# Mutations at the interface of a minibinder with a bacterial NIPSNAP domain

The starting design was an 88-residue minibinder that laid its third helix against a helical face of the target, a bacterial NIPSNAP domain-containing protein. All structures and binding changes described here were computed, not measured.

Target sequence: MITQRRVFQAKIGQAVHVVAKMKEFQPLFEKHCGPTTRIYTDLFSGNTDRIVWEFDAESLGGLENIFWAAGQDEDYQKAYESWYESLKPLIEVATVELWNKEM

Starting design: SMSEEDREEIAEEIREAVREYARENGEDAEEIIADIFDSEEILRLAIIFFLMAFFFGFGPDVSDRDGTREVMRQLTRKARARREALRQ

The two are predicted to dock like this:
Amino acid sequence: MITQRRVFQAKIGQAVHVVAKMKEFQPLFEKHCGPTTRIYTDLFSGNTDRIVWEFDAESLGGLENIFWAAGQDEDYQKAYESWYESLKPLIEVATVELWNKEM
Amino acid sequence: SMSEEDREEIAEEIREAVREYARENGEDAEEIIADIFDSEEILRLAIIFFLMAFFFGFGPDVSDRDGTREVMRQLTRKARARREALRQ
């Protein structure tokens, strides 16, 4: 089991708006890509106003298939691009992490 | 899912990215390529990151070049660690 996690560092004062954007994105991703997603907001995570969005895939092969299929889905790609442009001004930096989920 | 032809096209993109990384850092490109391609897991990681970069980007404030360089650095380190572990 693999967890893919995106971590967003919100600009000062923008955390609530980033959360709103992630909530907008969630059904778009789940409809087109399949996995159920999770959203976390910073409580005491190492830096204030971080937002986590993540999902699980059964394997690296499964994750590869999800991204390939999403890349071929023109409706998803257009919606993703629009959403991403609206997210950019709210955040300082975003990172991507892949984790083995042992349990 | 990706066809074998699509996978090979991405594999060639990976090789070219490794060659560029190796030139910039004074490293042996063919050694890094061999180390990455010898592991199914590491090769799949490389493919996944290329799909993310091609279709989604690495992040809003990270250029594709900076993102690719960091991915290549981490993949190279992981491939070398695997090779070292196998020798022990």

Binder L45, I48, L51, M52, F55 and F56 formed a nonpolar stripe running from target L60, past F67 and W68, to Y80. Binder F49 and M52 reached target strand residues L98 and V96, respectively. Binder R7 and R44 formed salt bridges with target E64, while binder M2 and D6 leaned against target W68.

All mutations were in the binder, and each mutant was built from and compared with the working design, the best so far.

## The third helix and its flanks

Introduced into the starting design, E41A, I48S and F55N produced a large predicted loss in binding. I48 had nestled among target L60, L63, E64 and F67, which serine only grazed. N55 hydrogen-bonded to the backbone of target F67 but gave up the contact with W68. Position 41 stayed peripheral, so lost nonpolar burial at 48 and 55 was the likelier cause.

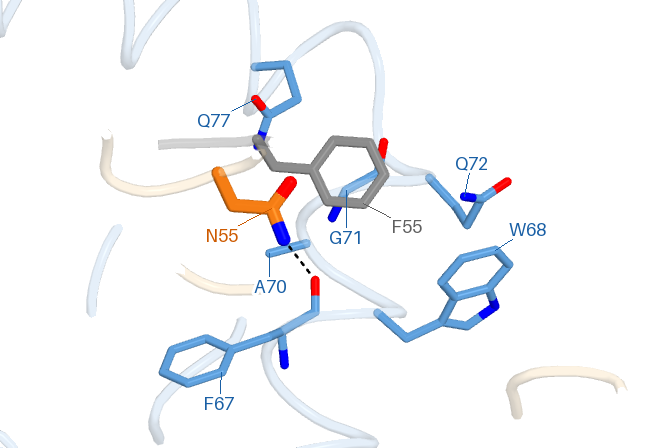
F55N near target F67, W68 and G71, with the old side chain gray, the new one orange and target residues blue. Throughout, dashed lines are the polar contacts of just the one model drawn; the discussion ignores those that don't recur across predictions.

The mutant carrying M2P, F55Y and P60V was classified as affinity-reducing in the model. P2 kept target W68 but lost E64. Y55 retained the contacts of phenylalanine and added a backbone hydrogen bond to target Q77, while V60 brushed target V96. These small shifts did not clearly explain the decline.

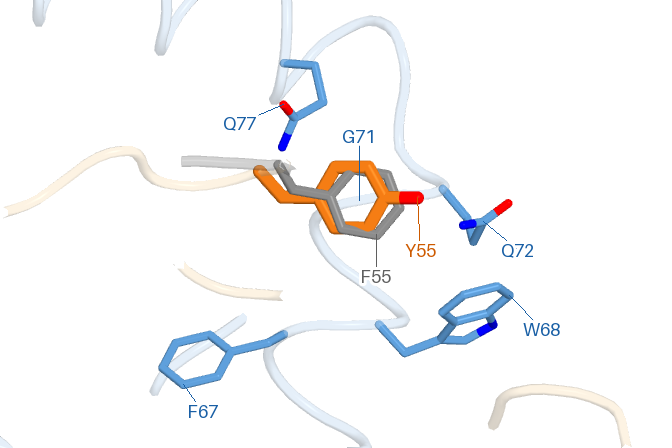
F55Y beside target F67, W68, G71 and Q77.

With M2Q, E41D and D61E, the mutant was predicted to bind less well than the working design. Q2 traded contacts with target E64 and W68 for a hydrogen bond to Q72. D41 settled against target L60, and E61 reached target V93 and the backbone of A94. Exposed polar contacts compete with water and may not have repaid the loss of methionine.

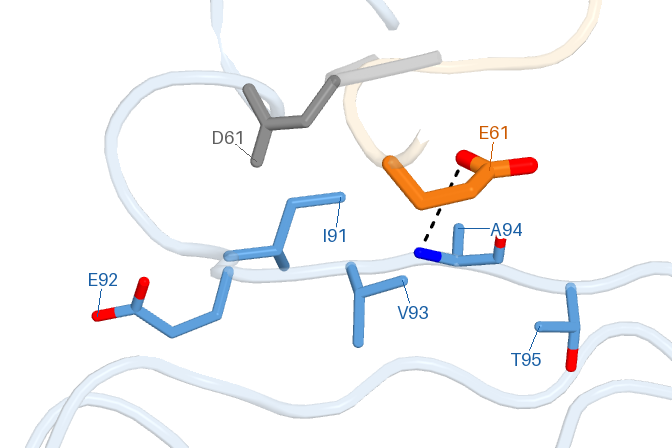
D61E beside target E92, V93 and A94.

L45F, I48A and F56V pushed predicted binding sharply downward. F45 added target L98, but A48 scarcely reached target L63 and F67. F56 had sat among target F67, A70, Y76 and Y80, of which valine retained only F67. Shrinking these side chains probably left both pockets underfilled.

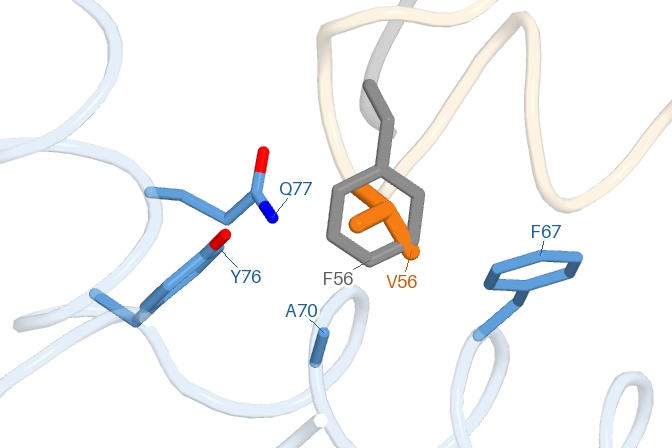
F56V near target F67, A70 and Y76, with the old binder laid onto the new pose.

The computed effect of L45I, F55W and F56W on binding was roughly neutral. I45 touched target L98 as well as L60. W55 exchanged target W68 for Q77, and W56 exchanged target A70 for W53 while keeping its aromatic neighbors. Larger rings thus appeared to fit, without net benefit, and the starting design was retained.

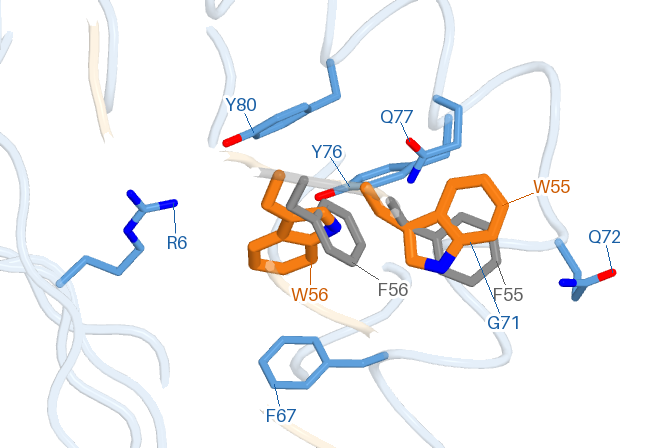
F55W and F56W among target F67, G71, Y76, Q77 and Y80.

## Around target E64, F67 and W68

For R7E, I10N and E41Y, the predicted binding outlook was strongly negative. E7 replaced a salt bridge to target E64 with a nearby like charge, the most plausible source of the penalty. Y41 rested on target L60. Position 10 had no stable target contact in either form, although asparagine might have disturbed the binder's own packing.

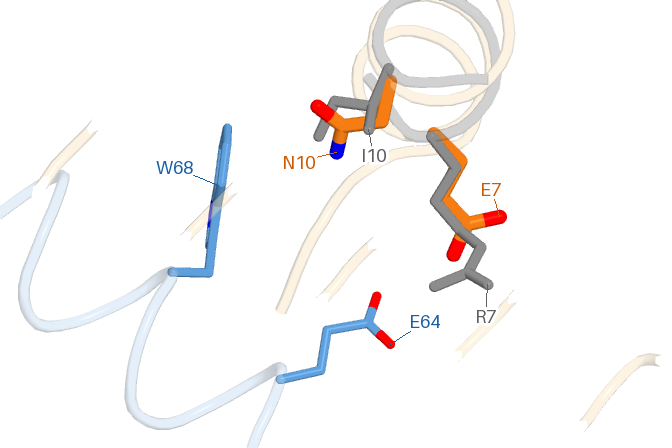
R7E and I10N near target E64 and W68.

Adding I47Y, L51Y and M52K produced a loss in modelled binding. Y51 hydrogen-bonded to target E64 but left F67 and W68, against which leucine had lain. K52 preserved the contacts of methionine while placing a positive charge near target R6, probably a repulsive pairing. Position 47 remained marginal.

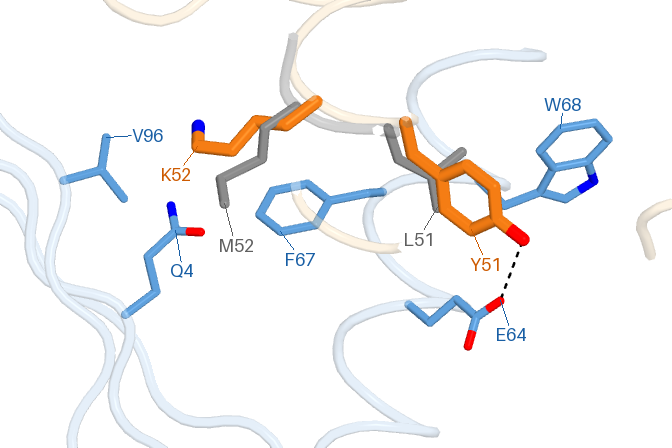
L51Y and M52K among target Q4, E64, F67, W68 and V96.

The combination of R44N, L51Y and F55M was classified as strongly affinity-reducing in the prediction. N44 lost the salt bridge to target E64 and most of its hold on L60 and G61. Y51 kept only target W68, and M55 merely skimmed target G71 and Q77. Binder F56 also parted from target Y80, suggesting loosening along the whole helix.

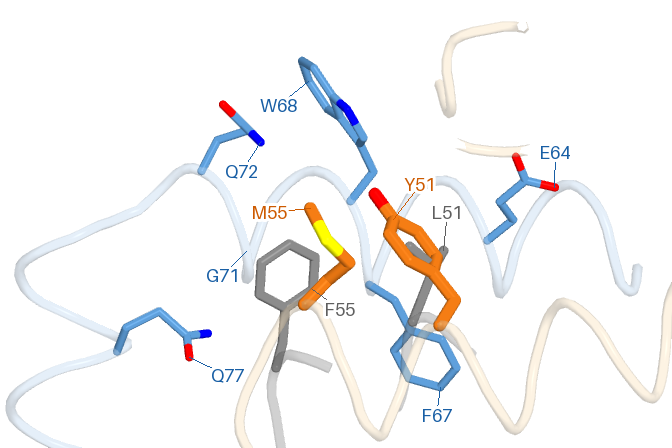
L51Y and F55M beside target E64, F67, W68 and G71.

Given L45M, I48V and L51R, the mutant was expected to fall far behind the working design. M45 stayed on target L60, but the shorter V48 lost it. R51 placed a charge against the rings of target F67 and W68, and the binder shifted its pose. Every replacement of I48 accompanied a large loss, although none was tested alone.

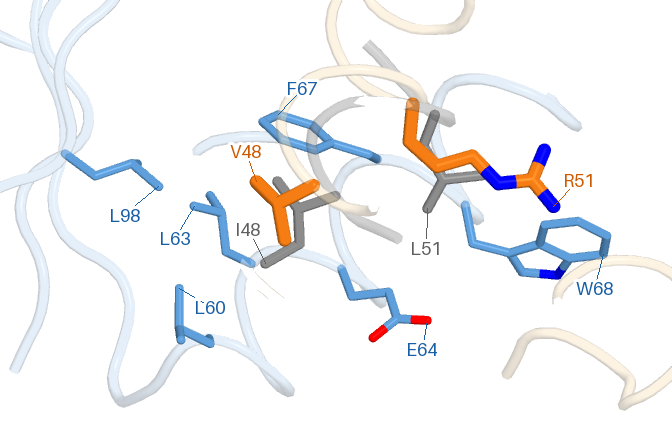
I48V and L51R among target L60, L63, E64, F67 and W68.

L51I, M52Q and G59I moved predicted binding upward, and this mutant became the working design. I51 kept target F67 and W68 while releasing E64. Q52 left target V96 but stayed against F67 and hydrogen-bonded to Q4 and R6, polar partners that an amide plausibly suited better than methionine did. I59 reached target A94, binder F58 met target V96, and binder F55 met target Q77. The gain could not be assigned to one mutation.

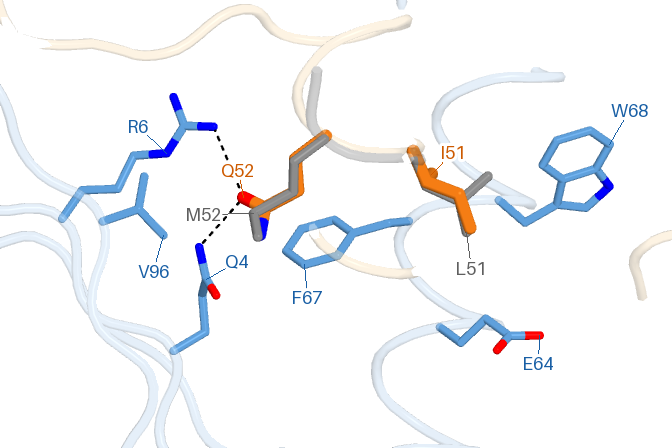
L51I and M52Q beside target Q4, R6, F67 and W68.

## The end of the third helix and the adjoining loop

The predicted effect of M2P, F55Y and F56G on the new working design was detrimental. P2 and Y55 preserved most earlier contacts, but G56 vacated the pocket formed by target F67, A70, Y76 and Y80. Binder Q52 also lost its hydrogen bond to target R6. The missing ring, together with glycine's poor helix propensity, offered a likely explanation.

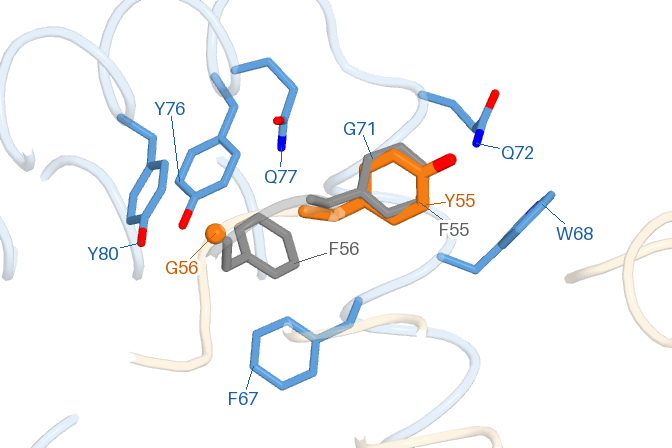
F55Y and F56G near target F67, W68, Y76 and Y80.

The modelled binding outlook for R44K, F55Y and F56M was negative. K44 maintained the salt bridge with target E64 but lost G61. Y55 held only target W68 and M56 only target Y80, while binder I59 left target A94. Flexible methionine apparently filled the aromatic pocket less well than a ring.

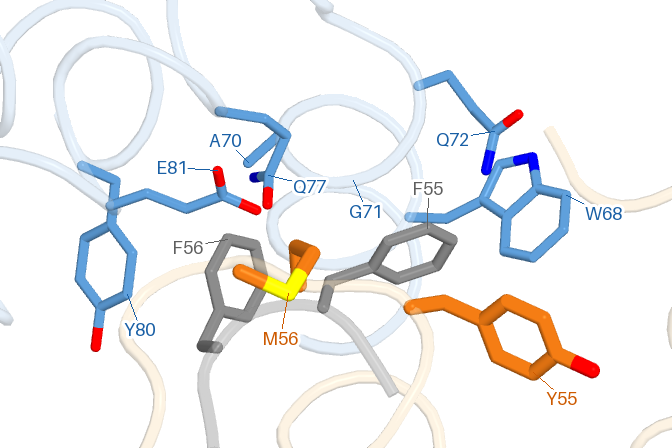
F55Y and F56M beside target W68, A70, G71 and Y80.

In the working design, I10V, I47V and F56V produced a computed loss in binding. V10 no longer brushed target W68, V47 drew back from target E64, and V56 retained only target Y80. Binder F55 and I59 lost target Q77 and A94, respectively. The pattern again suggested that position 56 needed bulk.

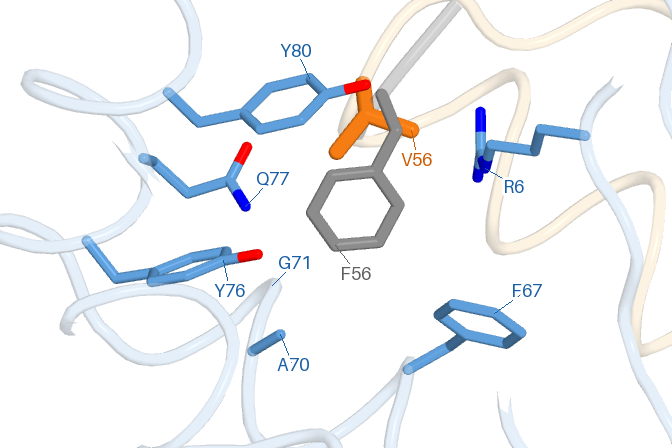
F56V among target F67, A70, Y76 and Y80.

The model classified L45I, Q52D and G57A as approximately affinity-neutral. I45 added target L98, and A57 touched and hydrogen-bonded to target Y84. D52 replaced the hydrogen bonds to target Q4 and R6 with a salt bridge to R6. The cost of desolvating a carboxylate may have offset the added contacts, and the mutations were not carried forward.

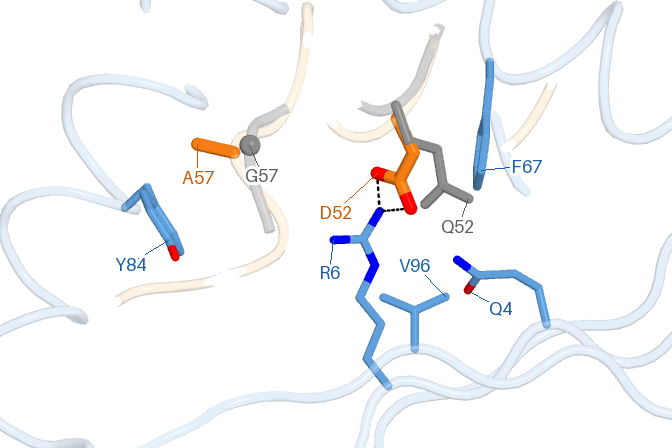
Q52D and G57A near target Q4, R6, F67 and Y84.

With L45V, F55D and F56Y, the mutant was predicted to be a weaker binder than the working design. V45 touched target L60 and L98, and Y56 kept the pocket contacts apart from target Y76. D55 retained target G71 but lost W68 and Q77. A short, charged side chain was probably a poor cover for that surface.

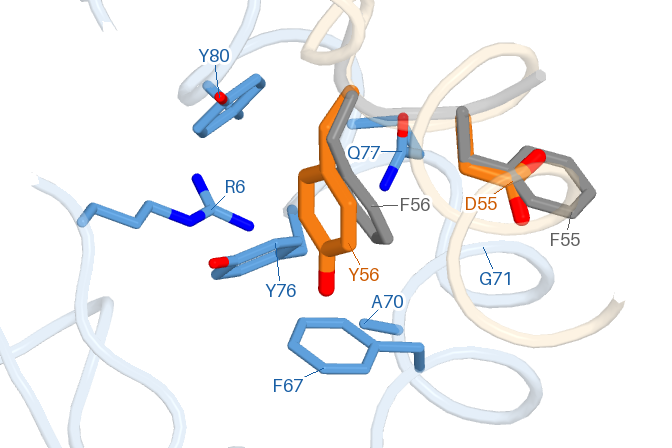
F55D and F56Y among target F67, G71, Y76, Q77 and Y80.

I59G, V62P and G67F shifted predicted binding upward, and all were kept. The restored G59 gave up target A94 and made a backbone hydrogen bond to target Y84, while the backbone of binder F55 lost its bond to target Q77. In the fourth helix, the new binder F67 lay against target T95 and V96, where glycine had made no lasting contact. P62 stayed off the target but may have stiffened the start of that helix. Their contributions were not separated.

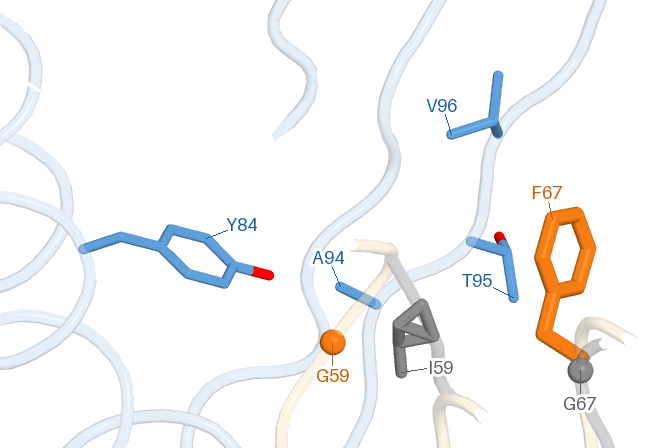
I59G and G67F beside target Y84, A94, T95 and V96.

## The whole interface

This last mutant was the best overall. It differed from the start by L51I, M52Q, V62P and G67F, and was predicted to bind far better, with a confidently modelled interface.

Final design: SMSEEDREEIAEEIREAVREYARENGEDAEEIIADIFDSEEILRLAIIFFIQAFFFGFGPDPSDRDFTREVMRQLTRKARARREALRQ

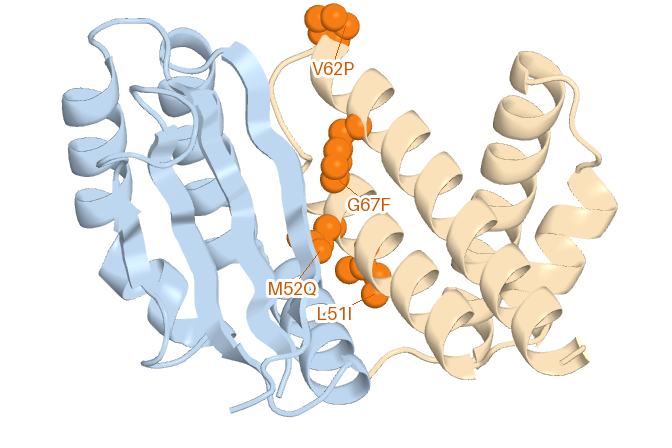
The final complex, with the target pale blue, the binder pale orange and side chains that differ from the start shown as orange spheres.

Because mutations came in groups, preferences at single positions remained inferences. The predictions favored a nonpolar core on the binder's third helix: isoleucine at 48 beside target L60, L63 and F67, isoleucine or leucine at 51 against target F67 and W68, and phenylalanine at 55 and 56. Tryptophan at both of the latter positions was tolerated, whereas every mutant containing tyrosine at either fared worse.

Around this core, they favored arginines at binder 7 and 44 facing target E64, and glutamine at 52 facing target Q4 and R6. The best design also extended onto the target's strands with phenylalanines at binder 58 and 67, and its loop backbone at 57 to 59 hydrogen-bonded to target R6 and Y84.

The predictions disfavored smaller side chains at binder 48 or 56, tyrosine or arginine at 51, short polar residues at 55, negative charge beside target E64 and positive charge beside target R6.